A binder for this site on an EthD family reductase from a Chloroflexota bacterium must accommodate two kinds of chemistry on one largely helical surface. Nonpolar side chains, which favor burial, lie among lysines, an arginine and acidic residues, which need water or polar partners. All structures and binding effects described here are computational predictions, not measurements.

Target sequence: MYKLTILFRTPPDIAKFEDDWALKFVPFVEAMPGVQRIEVSHIDGGPAGPSEFYKMHEVYFETREAMDKAMNSEKGTRAGFALQAIAKGLFTLLFAHTLEDAPRPTGTPPETQTPNSKDRISNS

Starting binder, a 64-residue miniprotein: SILFLFESPDYPPEYVVKKVKSREQAEMLLEIAREAREEFKDDDEEVREWFKEAEELLEELRRR

The predicted pose of the binder on its target:
Amino acid sequence: MYKLTILFRTPPDIAKFEDDWALKFVPFVEAMPGVQRIEVSHIDGGPAGPSEFYKMHEVYFETREAMDKAMNSEKGTRAGFALQAIAKGLFTLLFAHTLEDAPRPTGTPPETQTPNSKDRISNS
Amino acid sequence: SILFLFESPDYPPEYVVKKVKSREQAEMLLEIAREAREEFKDDDEEVREWFKEAEELLEELRRR
Repeated sequence: MYKLTILFRTPPDIAKFEDDWALKFVPFVEAMPGVQRIEVSHIDGGPAGPSEFYKMHEVYFETREAMDKAMNSEKGTRAGFALQAIAKGLFTLLFAHTLEDAPRPTGTPPETQTPNSKDRISNS
Repeated sequence: SILFLFESPDYPPEYVVKKVKSREQAEMLLEIAREAREEFKDDDEEVREWFKEAEELLEELRRR
């Protein structure tokens, strides 16, 4: 899989940022075409205590091409303008392929897996 | 592509206009920029000026 990772630095007004992020940014991100999965993490710091990073927002796509199409879509464009408005000077974007997505067999998923559907290897 | 909006927090609006590849894309971006300017009109002056400049540049590009 391929992903867009957004690293947010600590905003000067956390309450305002959280409201803007949730109300004005997230809905457009979730509505982009081709989004497979979204992970949001609050960053609690690092080994030396506080970190300059506050939140990590990761958006997964099947391929780099799918990510590029999503970002250039109407919803992706609206997300981008919202990002500039809510977090100007406070974010970094990273484009990455995931190394945890080993080449998958096409077709039939493995017959025997753990009963937890979340832990099953997703076959597609 | 519009991807440059996401890469640099200090990207000036001119970079968006330079990456526009078609009149149709310019029309879409202009409409979205106008809506964003209204939505964020009560934000910091820096944010308002960014959208104002983006709108003005996209308007000029649309006329070409």

Initially, the binder's first helix places Phe6 against target Met71, Gly80 and Leu93, while its third and fourth helices surround target Phe81 and Ala85. Each step mutates the incumbent, the best binder so far, and is compared with it.

Leu3Ala leaves the ranking about the same. This first-helix leucine lies against target Asp68 and Met71. Alanine keeps only Met71 but adds a backbone hydrogen bond to target Asn72, so the larger side chain appears dispensable.

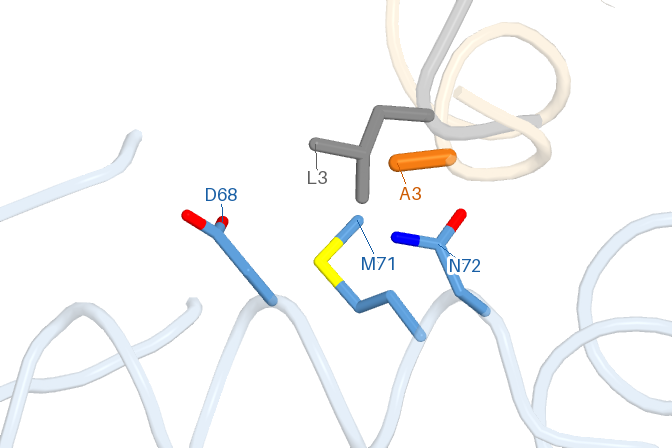
Leu3Ala beside target Asp68, Met71 and Asn72, with the old side chain gray, the new one orange and target residues blue. Dashes in these pictures mark polar contacts in a single prediction; the text goes by what most predictions agree on, which may be fewer bonds.

Leu5His also performs on a par with the incumbent. Leu5 touches target Phe81 and hydrogen-bonds through its backbone to Gln84, whereas the more polar histidine holds no lasting contact. Binder Phe6 loses target Met71, and binder Met28 gains target Glu74, perhaps in compensation.

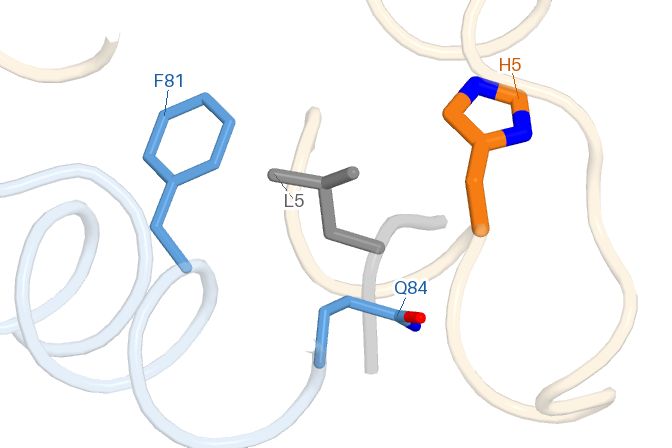
Leu5His with target Phe81 and Gln84.

Phe6Trp makes no appreciable difference in silico. The indole keeps the phenyl ring's partners, reaches further to target Leu4, Ile6, Phe25 and Met32, and hydrogen-bonds to the backbone of target Gly76. There is evidently room for a larger ring, but extra contacts need not improve a design.

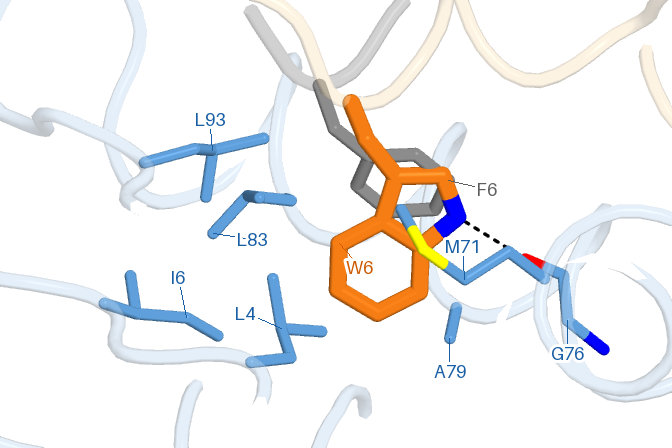
Phe6Trp among target Leu4, Ile6, Met71, Gly76 and Leu93.

Phe40Tyr ranks level with the incumbent. In the third helix, Phe40 rests against target Lys24, Ala82, Ala85 and Ile86. Tyrosine retains only Lys24 and Ala85, and the binder shifts, loosening some first-helix contacts while its Met28 meets target Glu74. The hydroxyl seems to be accommodated by rearrangement.

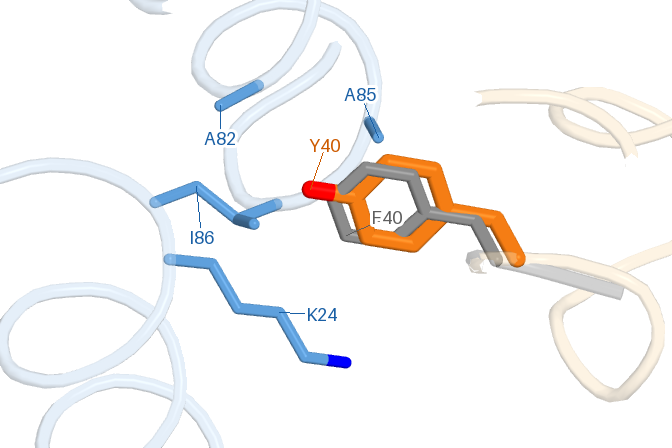
Phe40Tyr with target Lys24, Ala82, Ala85 and Ile86.

Phe40Ile ranks lower, and the binder can no longer be placed reliably. Isoleucine is hydrophobic too, but its shorter, branched side chain probably cannot span the surface that the ring covers.

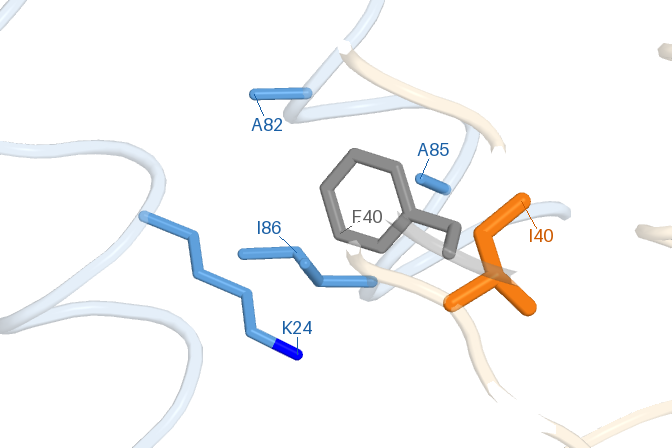
Phe40Ile with target Lys24, Ala82, Ala85 and Ile86.

With Leu5Ser, the ranking is essentially unchanged. A small hydroxyl side chain replaces the hydrocarbon beside target Phe81, but the modelled complex is too uncertain to show what becomes of that contact.

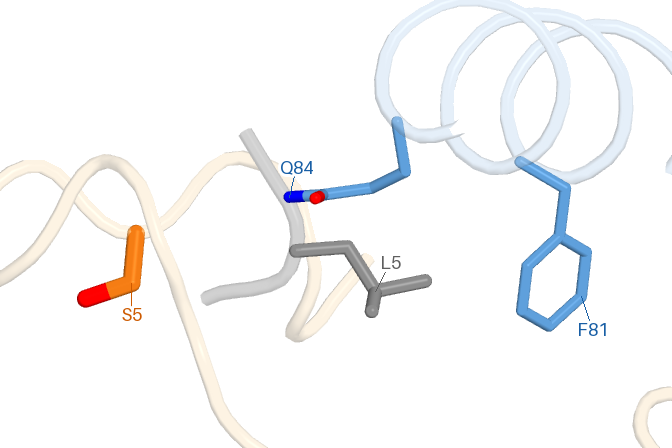
Leu5Ser laid onto the earlier design's pose, near target Phe81 and Gln84.

Leu5Asn likewise ties with the incumbent, again with an uncertain binding geometry. Histidine, serine and asparagine together suggest that the ranking depends little on leucine here, although the doubtful poses weaken that inference. The starting design remains the incumbent.

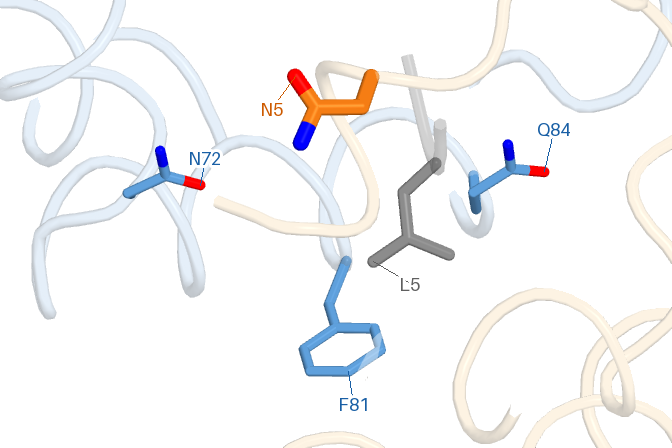
Leu5Asn laid onto the earlier design's pose, near target Asn72, Phe81 and Gln84.

Leu5Lys/Ser8Val underperforms in silico and yields no trustworthy complex. Both original residues, one in the first helix and one in the following loop, make backbone hydrogen bonds to target Gln84. A charge beside target Phe81 could be unfavorable, but this pair cannot separate the two effects.

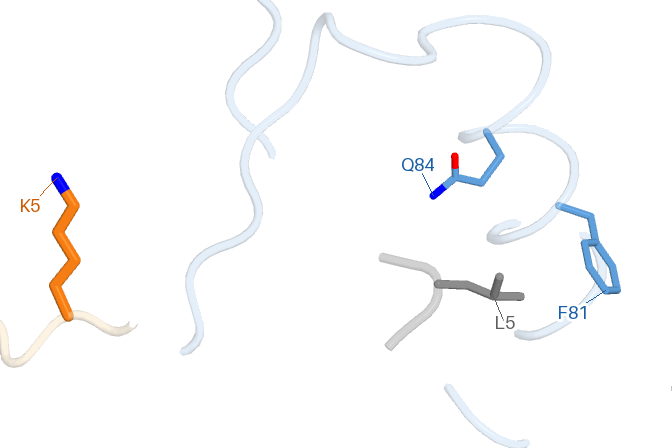
Leu5Lys laid onto the earlier design's pose, near target Phe81 and Gln84.

Glu46Asp has a neutral outcome. The fourth-helix glutamate only grazes target Lys88, and the shorter aspartate has no persistent partner. In this design there seems to be little to lose.

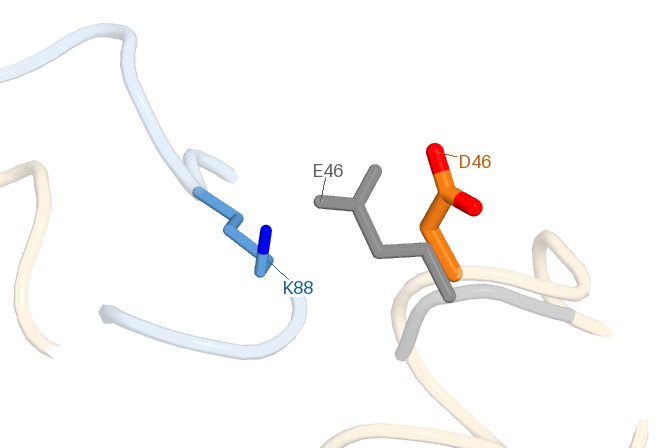
Glu46Asp near target Lys88.

Ile32Met neither raises nor lowers the ranking noticeably. From the third helix, Ile32 contacts target Thr77, Arg78 and Phe81. The longer, flexible methionine keeps these and reaches Glu74, with no evident benefit.

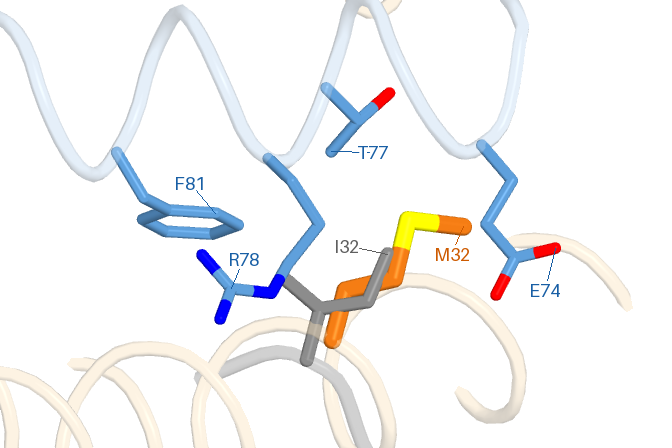
Ile32Met with target Glu74, Thr77, Arg78 and Phe81.

Ser1Gly ranks about equally as well. The terminal serine merely brushes target Asn72, so losing that contact with glycine plausibly costs little.

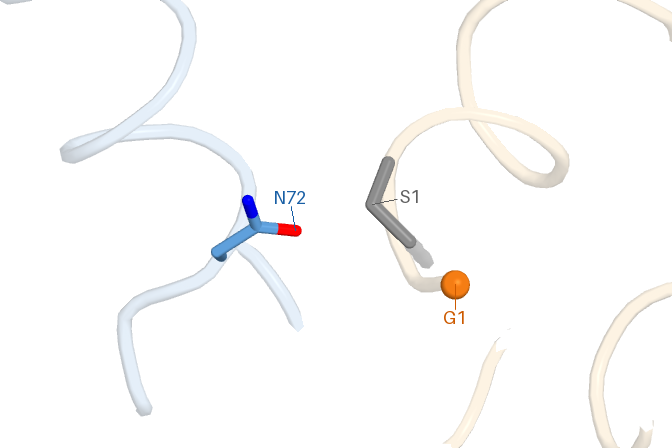
Ser1Gly near target Asn72.

Ser8Val/Glu39Ala outperforms the incumbent in silico and replaces it. Val8 gives up serine's backbone hydrogen bond to target Gln84 and only skims Gln84 and Phe91. In the third helix, Glu39 scarcely meets target Lys24, whereas Ala39 hydrogen-bonds to it through the backbone. The binder's loop also gains a backbone-to-backbone hydrogen bond from Pro9 to target Gly89 and a salt bridge from Asp10 to target Lys88. Better seating of this loop may explain the gain, but neither mutation can be credited alone.

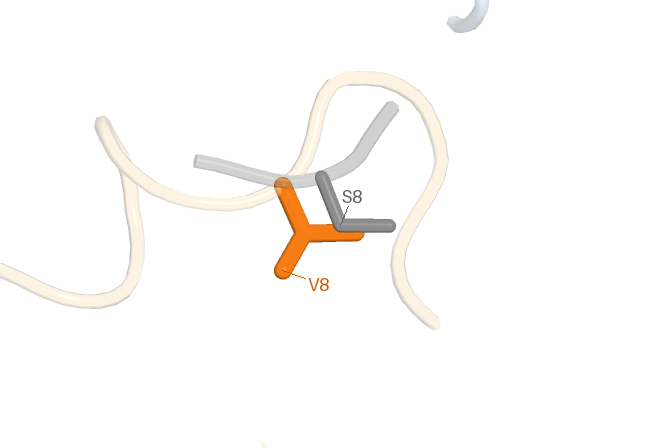
Ser8Val, with no target residue close enough to be drawn.

Phe40Leu is predicted to bind more weakly than this new incumbent. Leucine keeps target Ala85 but loses Lys24, Ala82 and Ile86. Despite added first-helix contacts, binder Pro9 separates from target Gly89, and the salt bridge from binder Asp43 to target Lys16 disappears. With tyrosine tolerated and both aliphatic replacements worse, position 40 appears to need a broad aromatic ring.

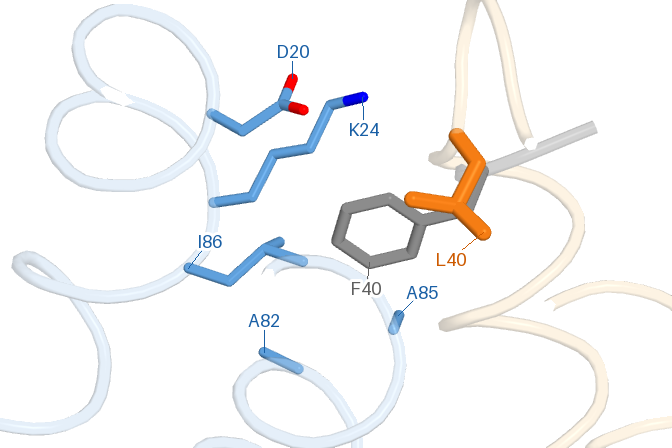
Phe40Leu with target Asp20, Lys24, Ala82, Ala85 and Ile86.

Ile32Val ranks far higher and is carried forward. Valine, smaller by one methylene, still contacts target Thr77, Arg78 and Phe81. The gains appear in the binder's first helix: Leu3 forms a backbone hydrogen bond to target Asn72, Leu5 meets target Thr77, and Phe6 meets target Gly76. Less bulk may let the binder settle more closely, consistent with the lack of benefit from methionine.

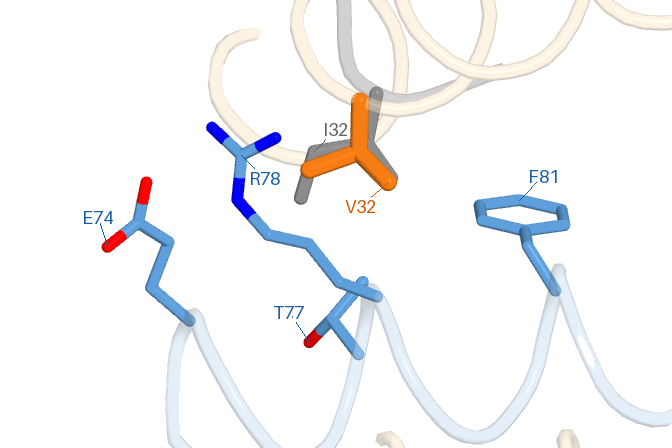
Ile32Val with target Glu74, Thr77, Arg78 and Phe81.

Glu46Asp, applied to the present incumbent, ranks far lower. Glu46 now forms a salt bridge with target Lys88, which aspartate can hardly reach. Binder Leu3 also loses its hydrogen bond to target Asn72, and binder Glu35 approaches the like-charged target Glu74. The earlier neutral result suggests that side-chain length matters here only once the salt bridge exists.

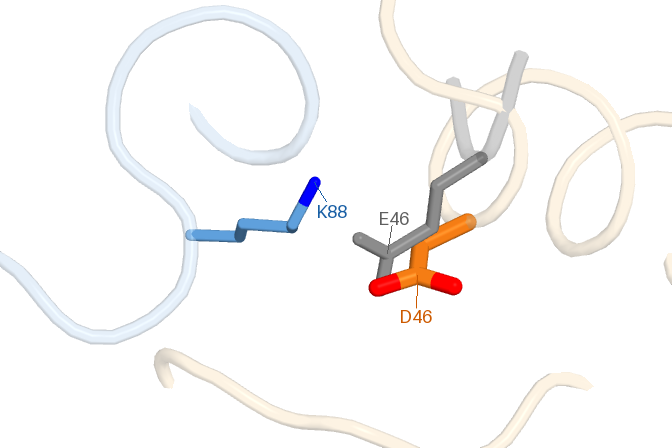
Glu46Asp beside target Lys88.

Phe4Trp is predicted to bind more tightly and becomes the incumbent. Neither ring at this first-helix position maintains contact with the target. Elsewhere, binder Pro9 gains a backbone hydrogen bond to target Gln84, and binder Val32 reaches target Glu74. However, several first-helix contacts vanish, and binder Glu31 nears that same acidic residue. The contacts do not clearly explain the gain, which may arise from packing within the binder.

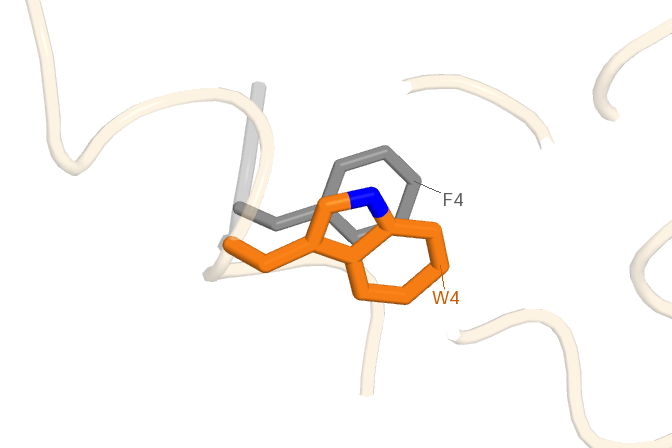
Phe4Trp, with no target residue close enough to be drawn.

Phe6Gln/Ala36Asp underperforms by a wide margin in silico, leaving no dependable pose. Glutamine puts a polar amide where the ring meets target Met71, Gly80 and Leu93. Aspartate puts a charge where a third-helix methyl group touches target Arg78. Either could disrupt packing, even with arginine available as a partner.

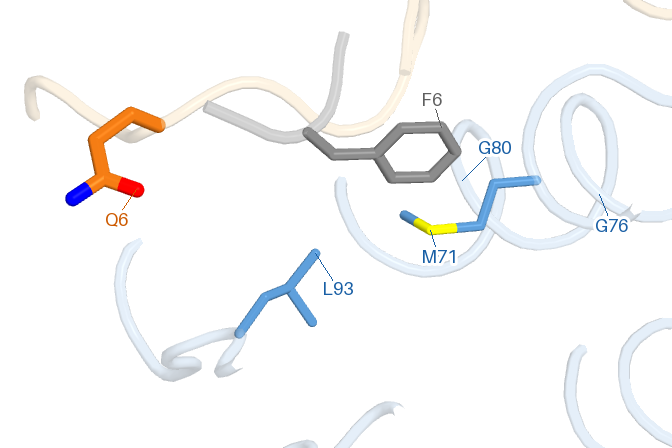
Phe6Gln laid onto the earlier design's pose, near target Met71, Gly76, Gly80 and Leu93.

Glu7Pro/Glu31Lys ranks much lower. In the third helix, Lys31 turns a like-charge approach to target Glu74 into a salt bridge. Pro7 replaces a glutamate with no stable target contact and only grazes target Gln84. The binder shifts: its Ile2 loses target Asn72 and Thr77, while its Ser1 and Leu3 find new contacts. Proline lacks a backbone NH and may distort the first helix, though its effect is not isolated. A new salt bridge thus guarantees no overall gain.

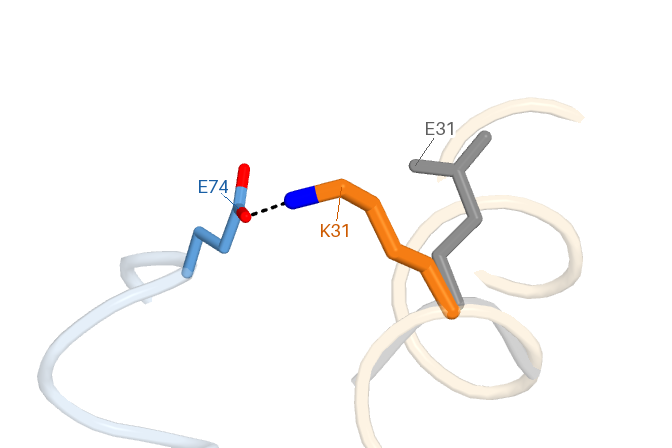
Glu31Lys beside target Glu74.

Phe6Val/Asp44Glu is predicted to bind far more weakly, and its placement is unresolved. Valine is probably too small to replace the ring against target Met71, Gly80 and Leu93. Asp44, in a loop, has no regular target partner, and glutamate preserves its charge. Losing the ring is therefore the likelier cause, although the pair does not prove it.

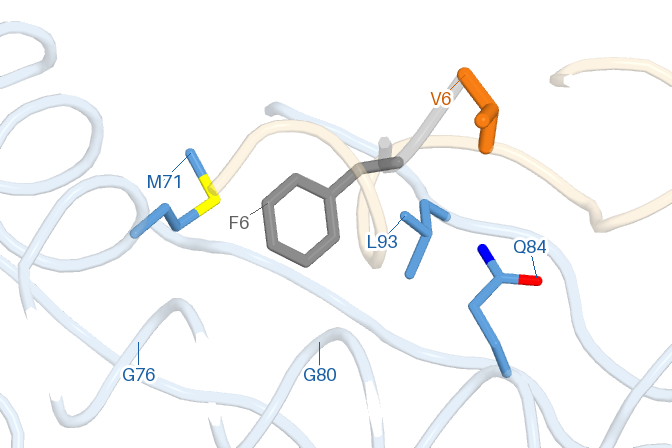
Phe6Val laid onto the earlier design's pose, near target Met71, Gly76, Gly80, Gln84 and Leu93.

The best design overall carries Phe4Trp/Ser8Val/Ile32Val/Glu39Ala. It ranks far higher than the starting binder, and its interface is predicted with confidence.

Final sequence: SILWLFEVPDYPPEYVVKKVKSREQAEMLLEVAREAREAFKDDDEEVREWFKEAEELLEELRRR

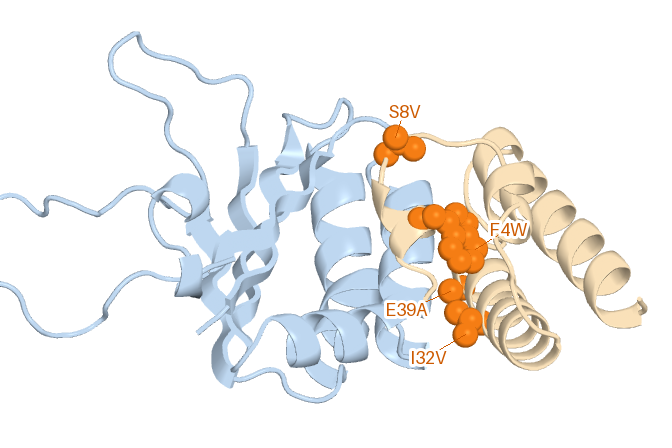
The whole final complex, with the target pale blue, the binder pale orange and side chains that differ from the start as orange spheres.

For this target, the predictions favor aromatic rings at binder position 6, against target Met71, Gly80 and Leu93, and at position 40, across target Lys24, Ala82, Ala85 and Ile86. Target Phe81 is enclosed by nonpolar binder residues, including Leu29, Trp50 and Phe51, which were not varied, and position 32, where compact valine does best. Tryptophan at position 4 seems to help indirectly, and Val8 with Ala39 is favored as a pair.

Around this core, the favored designs have backbone hydrogen bonds from the binder's Pro9 loop to target Gln84 and Gly89, and acidic residues facing target Lys16 and Lys88, with the full reach of glutamate at position 46. Positions 1, 3 and 5 appear more permissive, at least in the starting design. The predictions argue against aliphatic replacements at position 40 and against shortening Glu46 once it pairs with target Lys88. Less certainly, because these mutations came in pairs, they also disfavor small or polar residues at position 6, lysine at 5, proline at 7 and aspartate at 36.